A nanobody against a bacterial plasmid antidote protein, one substitution at a time

The surface that this nanobody covers is mostly greasy. It is built from the faces of several helices and the loops between them, and it offers isoleucine, leucine, valine, proline and aromatic side chains, with a few polar and charged groups among them. It belongs to a plasmid maintenance system antidote protein of the XRE family, from bacteria. Everything below is computed: structures come from a prediction model, and the same model's view of the interface, not a laboratory assay, decides whether a change counts as better or worse. Whether any of these designs really binds is unknown.

The target sequence, possibly one domain of the protein: MPIPRHPGRVLVEDILEPLGVTQTAFASHLGWTFARLNEITNARRGITPDSALSLSEAIPGTTPEFWMDRQRDWDLHMARPSHATGTPFPFDPEKQAEHSIRAVVERWTAPDLRKD
The starting nanobody: QVQLVESGGGLVQAGGSLRLSCAVSGRSVSDAPLGWFRQAPGKEREFVATIGANTDSPLYADSVKGRFTISRDTAKNMVFLQMNSLKIEDTALYYCAVYHFIWNKDSGTLVIYYYWGQGTQVTVSS

Here is the predicted structure of the unmutated complex.
Amino acid sequence: MPIPRHPGRVLVEDILEPLGVTQTAFASHLGWTFARLNEITNARRGITPDSALSLSEAIPGTTPEFWMDRQRDWDLHMARPSHATGTPFPFDPEKQAEHSIRAVVERWTAPDLRKD
Amino acid sequence: QVQLVESGGGLVQAGGSLRLSCAVSGRSVSDAPLGWFRQAPGKEREFVATIGANTDSPLYADSVKGRFTISRDTAKNMVFLQMNSLKIEDTALYYCAVYHFIWNKDSGTLVIYYYWGQGTQVTVSS
Repeated sequence: MPIPRHPGRVLVEDILEPLGVTQTAFASHLGWTFARLNEITNARRGITPDSALSLSEAIPGTTPEFWMDRQRDWDLHMARPSHATGTPFPFDPEKQAEHSIRAVVERWTAPDLRKD
Repeated sequence: QVQLVESGGGLVQAGGSLRLSCAVSGRSVSDAPLGWFRQAPGKEREFVATIGANTDSPLYADSVKGRFTISRDTAKNMVFLQMNSLKIEDTALYYCAVYHFIWNKDSGTLVIYYYWGQGTQVTVSS
């Protein structure tokens, strides 16, 4: 898996530079200040849902979901190195034997939805 | 198969005007982003103007903003570039294109694919 890039870097490197569109021209087109766009392109500001809508409207072929996915991947990438591993919640249907009668037919280890 | 045929180029004096046309077949001009690009001798091909599939909100290169206007005619399936106040620096081969962005998950990059026309020459003299 490639290292995710900040969505502002994707915007500059994969769209604006290949098309030869300056950040000044693009900010003007969006109705944004240059500073707002520049903070995004320098990876100092994230893409909000409103920004994702605006970007997808300006750049046909991208979607708000595309921009939000880039932001999600970046945010998780930046969080992982310092994140302490959590303890799974101790779902133990057998510890409440007297209370587990209702679980007889439908009882099964949660199908590893969170552990896989 | 997408095909694009440009026309309307020619020789014009500085300060003059030209209107370029692009006939598109194999795809509706309302279904994909379209643009004009140009290439001067010895230079890289550069962006001039684009218009989106879902909006009439065009985007221009700084060097042409205020002088050039991109438009489309969905009934005729055509794209146009109105060029006013032409400068010697506007001399180039002008291409119409349809383009698409595709996200490549394996490389983590957004890739642009183009379908190009043959181009129409614009020559601006002093």

Residues are numbered sequentially along each chain, not by an antibody scheme. In the starting model, CDR3 of the binder did much of the work. Its L110 lay against D14, I15 and F66 of the target and made a backbone hydrogen bond to D14, while F101 sat on I15 and I59, W103 on F66 and R70, and I112 on L19. In CDR2, L59 touched V21 and H29, and in CDR1, P33 rested on P60. The framework residues F37 and F47 reached L19, and F47 also met V21. Each step below was compared with the incumbent, the best design so far.

The first step was P33R, in CDR1 of the binder. It was predicted to be strongly unfavorable for binding, so P33 stayed. The proline had rested on the target's P60; with arginine there, the model could not settle on a reliable placement. A likely reason is that a long, charged side chain is a poor partner for a proline surface.

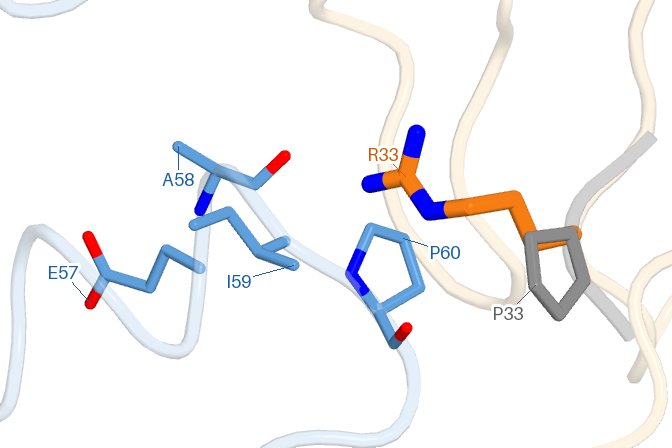
P33R laid onto the earlier pose, with the old side chain gray, the new one orange and target residues including I59 and P60 blue. The close-ups each come from a single predicted structure, whose polar contacts are dashed; a bond that most other predictions lack is treated as absent in the text.

Next came L110K, in CDR3. With L110K in place, the incumbent was predicted to remain by far the better binder of the target, and L110 was kept. The leucine had packed on D14, I15 and F66 of the target and bonded to D14 through its backbone; the lysine variant gave no dependable pose. Burying a charged amine against I15 and F66 probably costs more than the nearby acid of D14 can repay.

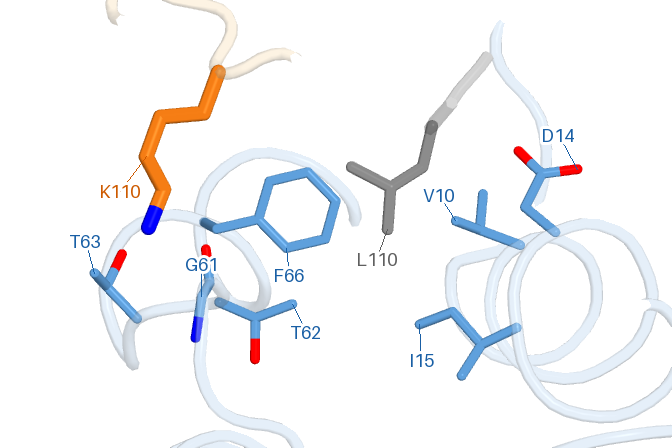
L110K laid onto the earlier pose, near target residues D14, I15 and F66.

The same position was then changed by L110Y. Its predicted effect was strongly unfavorable for binding, and the incumbent stood. Again the leucine's contacts with D14, I15 and F66 had no trustworthy replacement. Tyrosine carries no charge, so charge cannot be the whole story here; its bulk and its polar hydroxyl may both be unwelcome.

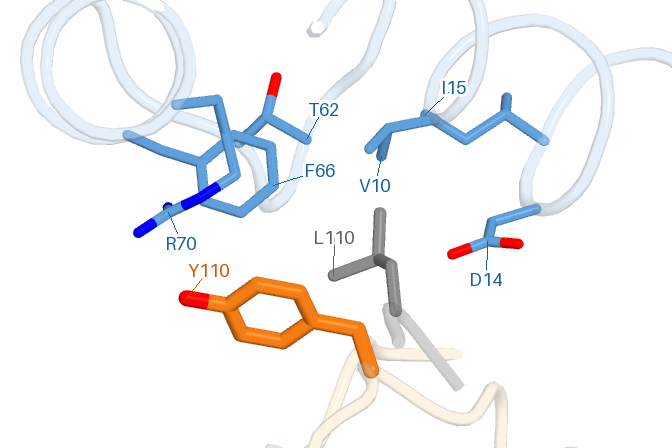
L110Y laid onto the earlier pose, near target residues D14, I15, F66 and R70.

The following step was S57N, in CDR2. For binding to the target, the predicted direction was upward, and N57 was carried forward. The serine had made only slight contact with the target's H29, whereas the asparagine packed against it. Elsewhere, the binder's I112 gained contact with P18. The longer polar side chain probably reaches the histidine better.

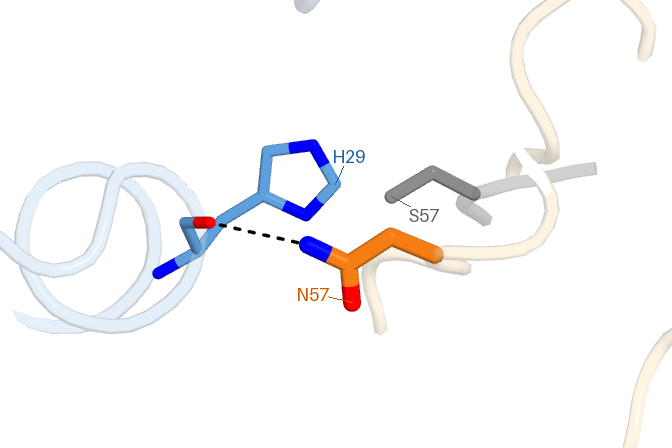
S57N beside target residue H29.

Three substitutions were then made together, A53P+L110I+Y114F. In their presence, predicted binding appeared greatly enhanced, and all three joined the incumbent. In CDR2, P53 now packed on the target's P60, which A53 had hardly met. In CDR3, I110 kept its backbone hydrogen bond to D14 and its packing on D14, I15 and F66, and added V10. F114 packed on L19, where Y114 had made only light contact with P18 and L19. The shared theme may be more nonpolar surface against nonpolar surface, but the three were not tested apart, so none can claim the gain.

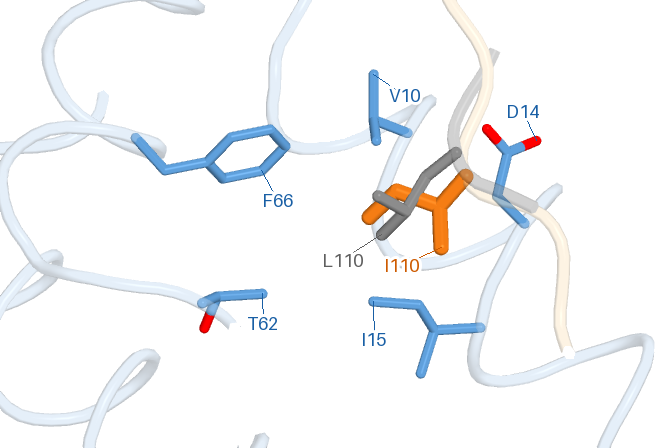
L110I, from the combined step, near target residues V10, D14, I15 and F66.

Y99L changed another CDR3 residue. It was likely a serious setback, by the model's prediction, and Y99 was retained. The tyrosine had packed on the target's L19, and with leucine there the model lost confidence in how the two proteins meet. Leucine is also greasy, so what is missing is perhaps the broad aromatic ring.

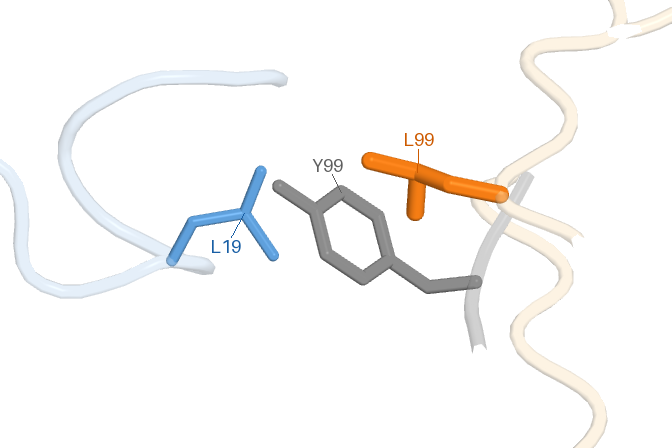
Y99L near target residue L19.

In CDR2, the next step was P58F. It was predicted to be strongly unfavorable for binding, and P58 stayed. Both the proline and the phenylalanine made only slight contact with the target's H29, but the whole pose shifted. The side chain of N57 gained a hydrogen bond to the backbone of the target's E57, while F47 lost G20, Y99 lost L19 and I112 lost P18. A large aromatic group may simply not fit here without disturbing its neighbors.

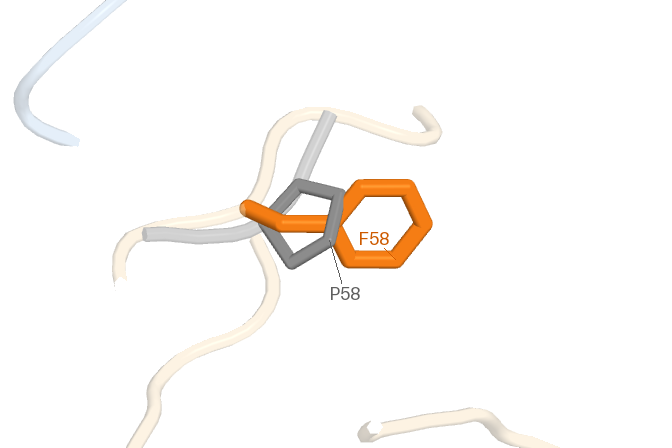
P58F, with the old binder laid onto the new pose and no target residue close enough to be drawn.

I112V trimmed a CDR3 side chain. If it had gone ahead, the incumbent would have been outclassing its replacement: the model predicted I112 to be the better binder's residue, by a plain margin, and it was kept. Isoleucine had packed on I15, P18 and L19 of the target, and valine held only P18. Valine is the shorter side chain, which probably explains the lost reach.

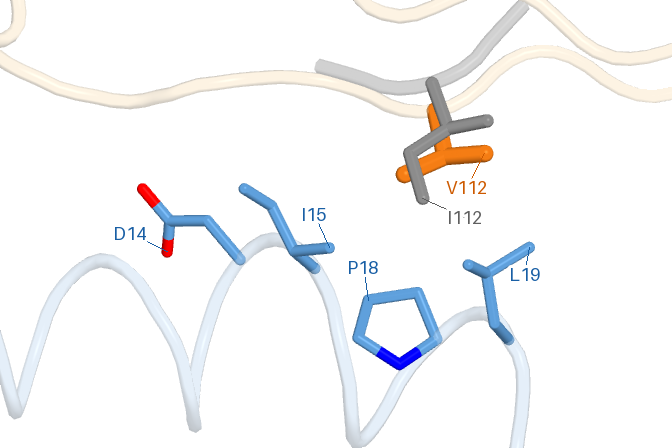
I112V near target residues I15, P18 and L19.

The step after that returned to CDR2 with P58I. Its predicted effect was strongly unfavorable for binding, so P58 remained. On paper the contacts looked respectable: I58 made a backbone hydrogen bond to H29 of the target, and the side chain of N57 bonded to the backbone of E57. The one listed loss was the packing of the binder's L59 on F26. That hardly accounts for so large a fall, although losing proline's rigidity may have played a part.

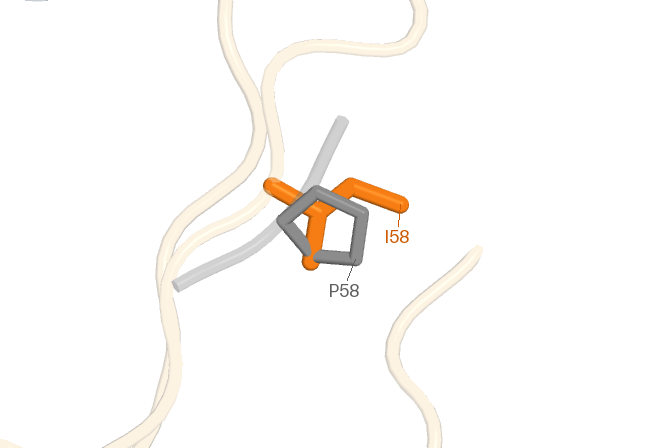
P58I, with no target residue close enough to be drawn.

G108S, in CDR3, was tried next. For binding to the target, the predicted direction was downward, by a plain margin, and G108 was kept. The backbone hydrogen bond to the target's R5 survived, and the serine also packed on P2, while I112 lost its contact with P18. These changes do not clearly explain the result; glycine's flexibility may matter, but that is a guess.

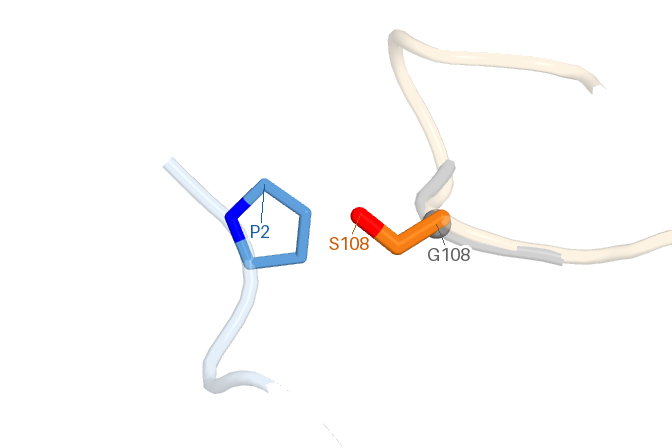
G108S near target residue P2.

I112F took the earlier CDR3 position in the other direction, toward a larger side chain. In its presence, predicted binding appeared severely diminished, and I112 stayed. The isoleucine's packing on I15, P18 and L19 of the target gave way to a model with no reliable placement. Phenylalanine is probably too bulky for a spot where valine had seemed too short.

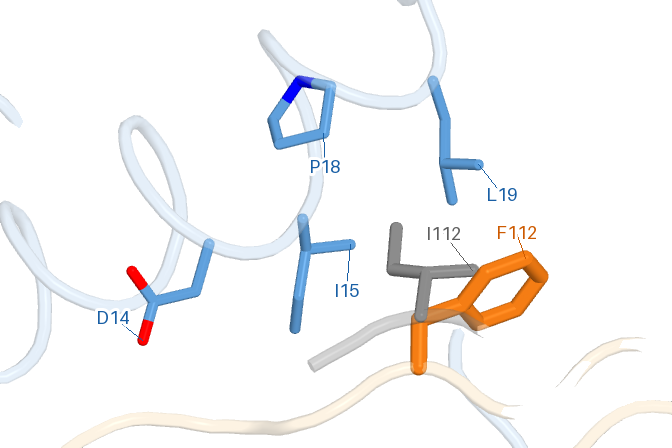
I112F near target residues I15, P18 and L19.

The next substitution was W103P, also in CDR3. It was likely an improvement, by the model's prediction, and P103 was carried forward. The tryptophan had packed on F66 and R70 of the target; the proline gave up R70, kept F66 and added G61 and T62. Nearby, I110 gained W67 but no longer packed on D14, and I112 lost P18. A compact nonpolar residue may suit the ground beside F66 better than a large ring does.

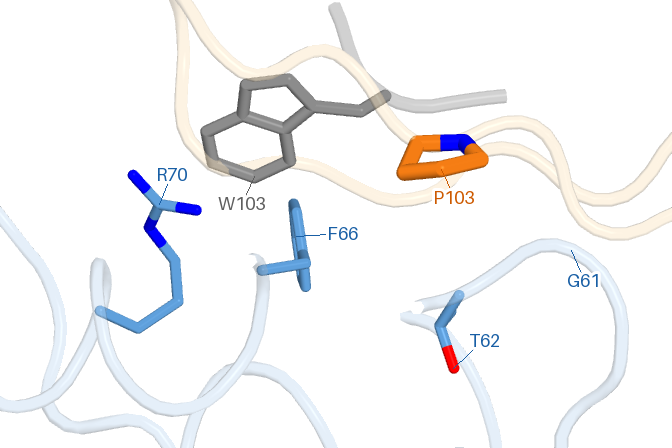
W103P near target residues G61, T62, F66 and R70.

F101H followed, again in CDR3. It was predicted to be strongly unfavorable for binding, and F101 stayed. The phenylalanine had packed on I15, L19, I59 and P60 of the target, and the histidine variant had no dependable pose. Histidine keeps an aromatic ring but is far more polar, which probably sits badly among these greasy residues.

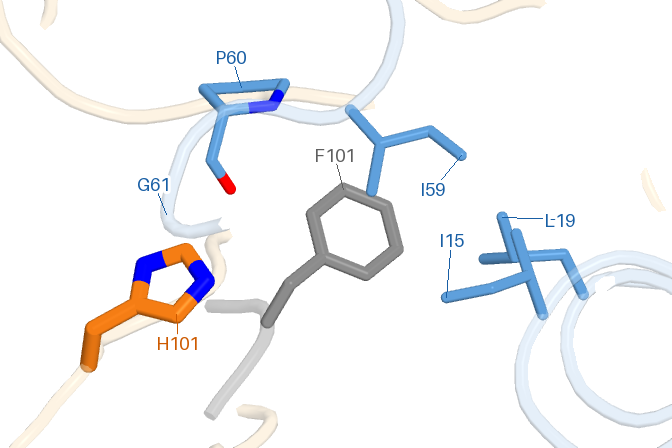
F101H laid onto the earlier pose, near target residues I15, L19, I59 and P60.

Another joint step was P53F+F101S+D106W, one substitution in CDR2 and two in CDR3. Had it gone ahead, the incumbent would have remained much the better binder of the target, by prediction, so none of the three was kept. P53 had packed on P60, F101 on I15, L19, I59 and P60, and D106 had only brushed P2. The model found no trustworthy placement for the combination. Small, polar serine in place of F101 is a plausible culprit, given the result with histidine, but the shares cannot be separated.

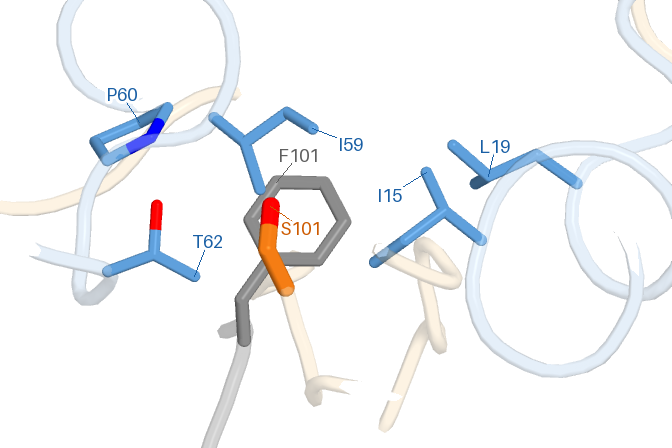
F101S, from the combined step, laid onto the earlier pose near target residues I15, L19, I59 and P60.

CDR1 came up again with P33N. Its predicted effect was favorable for binding, and N33 was carried forward. Oddly, the asparagine made less contact with the target's P60 than the proline had, though the framework residue F37 now packed on L19. The contacts explain this gain only in part. Since arginine failed here, the position seems to accept a modest, uncharged polar group but not a long, charged one.

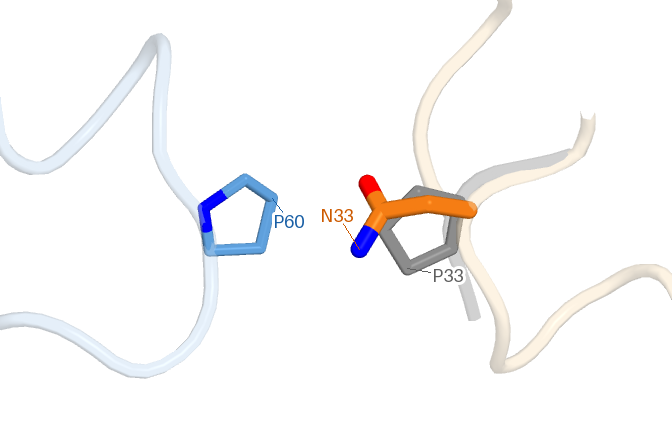
P33N near target residue P60.

Next, P53M+F101I+F114V were made together. For binding to the target, the predicted direction was steeply downward, and the incumbent was unchanged. M53 still packed on P60, but I101 kept only I15 and I59, losing L19 and P60, and V114 had no steady contact where F114 had packed on L19. I110 regained D14 and lost T62. Two aromatic rings were replaced by smaller aliphatic groups, which may explain the thinner cover over L19, though no single substitution can be blamed.

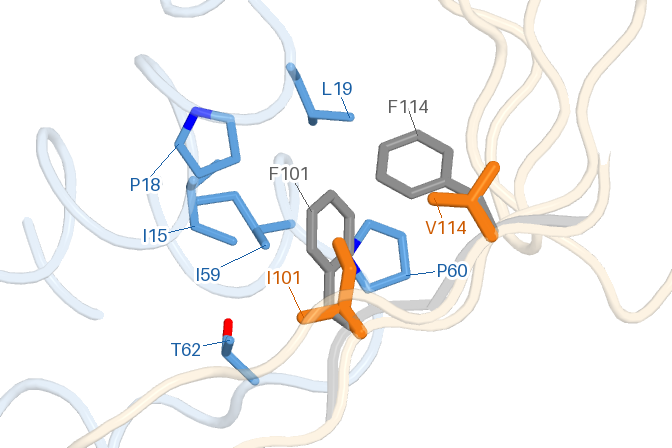
F101I and F114V, from the combined step, near target residues I15, L19, I59 and P60.

I110F revisited the center of CDR3. In its presence, predicted binding appeared severely diminished, and I110 stayed. The phenylalanine kept the backbone hydrogen bond to D14 and the packing on I15, T62 and F66 of the target, but lost V10 and W67. Around it, F101 lost P60 and P103 lost G61 and T62, while P58 gained a backbone hydrogen bond to H29. The larger ring probably crowds its neighbors.

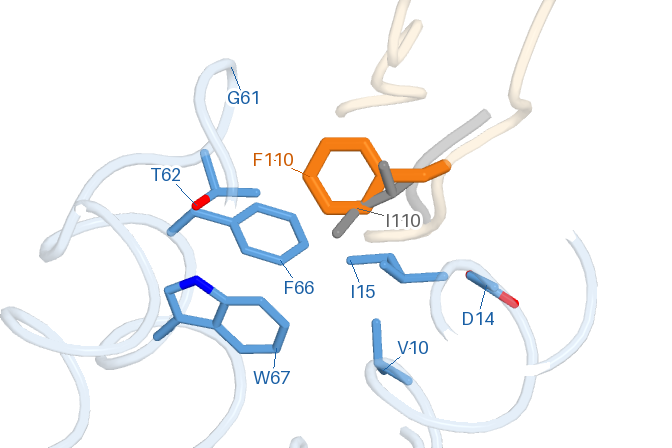
I110F near target residues V10, D14, I15, F66 and W67.

The overall best was therefore the incumbent that carried P33N, A53P, S57N, W103P, L110I and Y114F. It was predicted to be a far better binder than the starting nanobody, with a confidently modelled interface.

The best design: QVQLVESGGGLVQAGGSLRLSCAVSGRSVSDANLGWFRQAPGKEREFVATIGPNTDNPLYADSVKGRFTISRDTAKNMVFLQMNSLKIEDTALYYCAVYHFIPNKDSGTIVIYFYWGQGTQVTVSS

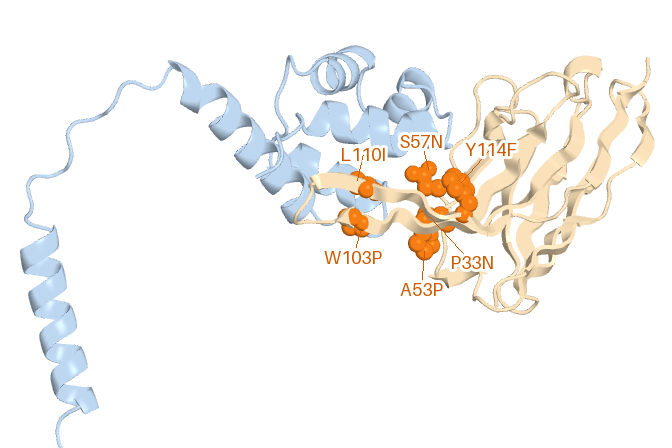
The whole final complex, with the target pale blue, the binder pale orange and the side chains that differ from the start shown as orange spheres.

What the predictions favor on this target is a closely fitted, mostly nonpolar CDR3. Position 110 is central: it wants a branched aliphatic side chain, ideally isoleucine, against V10, I15, F66 and W67, with its backbone bonded to D14. Lysine, tyrosine and phenylalanine all fared badly there. Position 112 also wants isoleucine, facing I15 and L19, since valine was worse and phenylalanine much worse. Position 99 favors tyrosine over leucine against L19. Position 101 favors phenylalanine over I15, L19, I59 and P60; histidine alone was damaging, and serine and isoleucine appeared only in failed combinations. Position 103 does better with compact proline than with tryptophan beside G61, T62 and F66.

Around that core, asparagine at 57 suits H29, and proline should be left at 58 and glycine at 108. Position 33 prefers asparagine to proline and rejects arginine. Proline at 53, against P60, and phenylalanine at 114, against L19, look sensible, but both were tested only alongside other substitutions, so the evidence is weaker. F37, F47 and L59 also line the modelled interface, against L19, V21, F26 and H29 among others, but they were never varied, so their importance is inferred from contacts alone. The main things to avoid are charge or added bulk at 110, added bulk at 112, and loss of the aromatic rings at 99 and 101.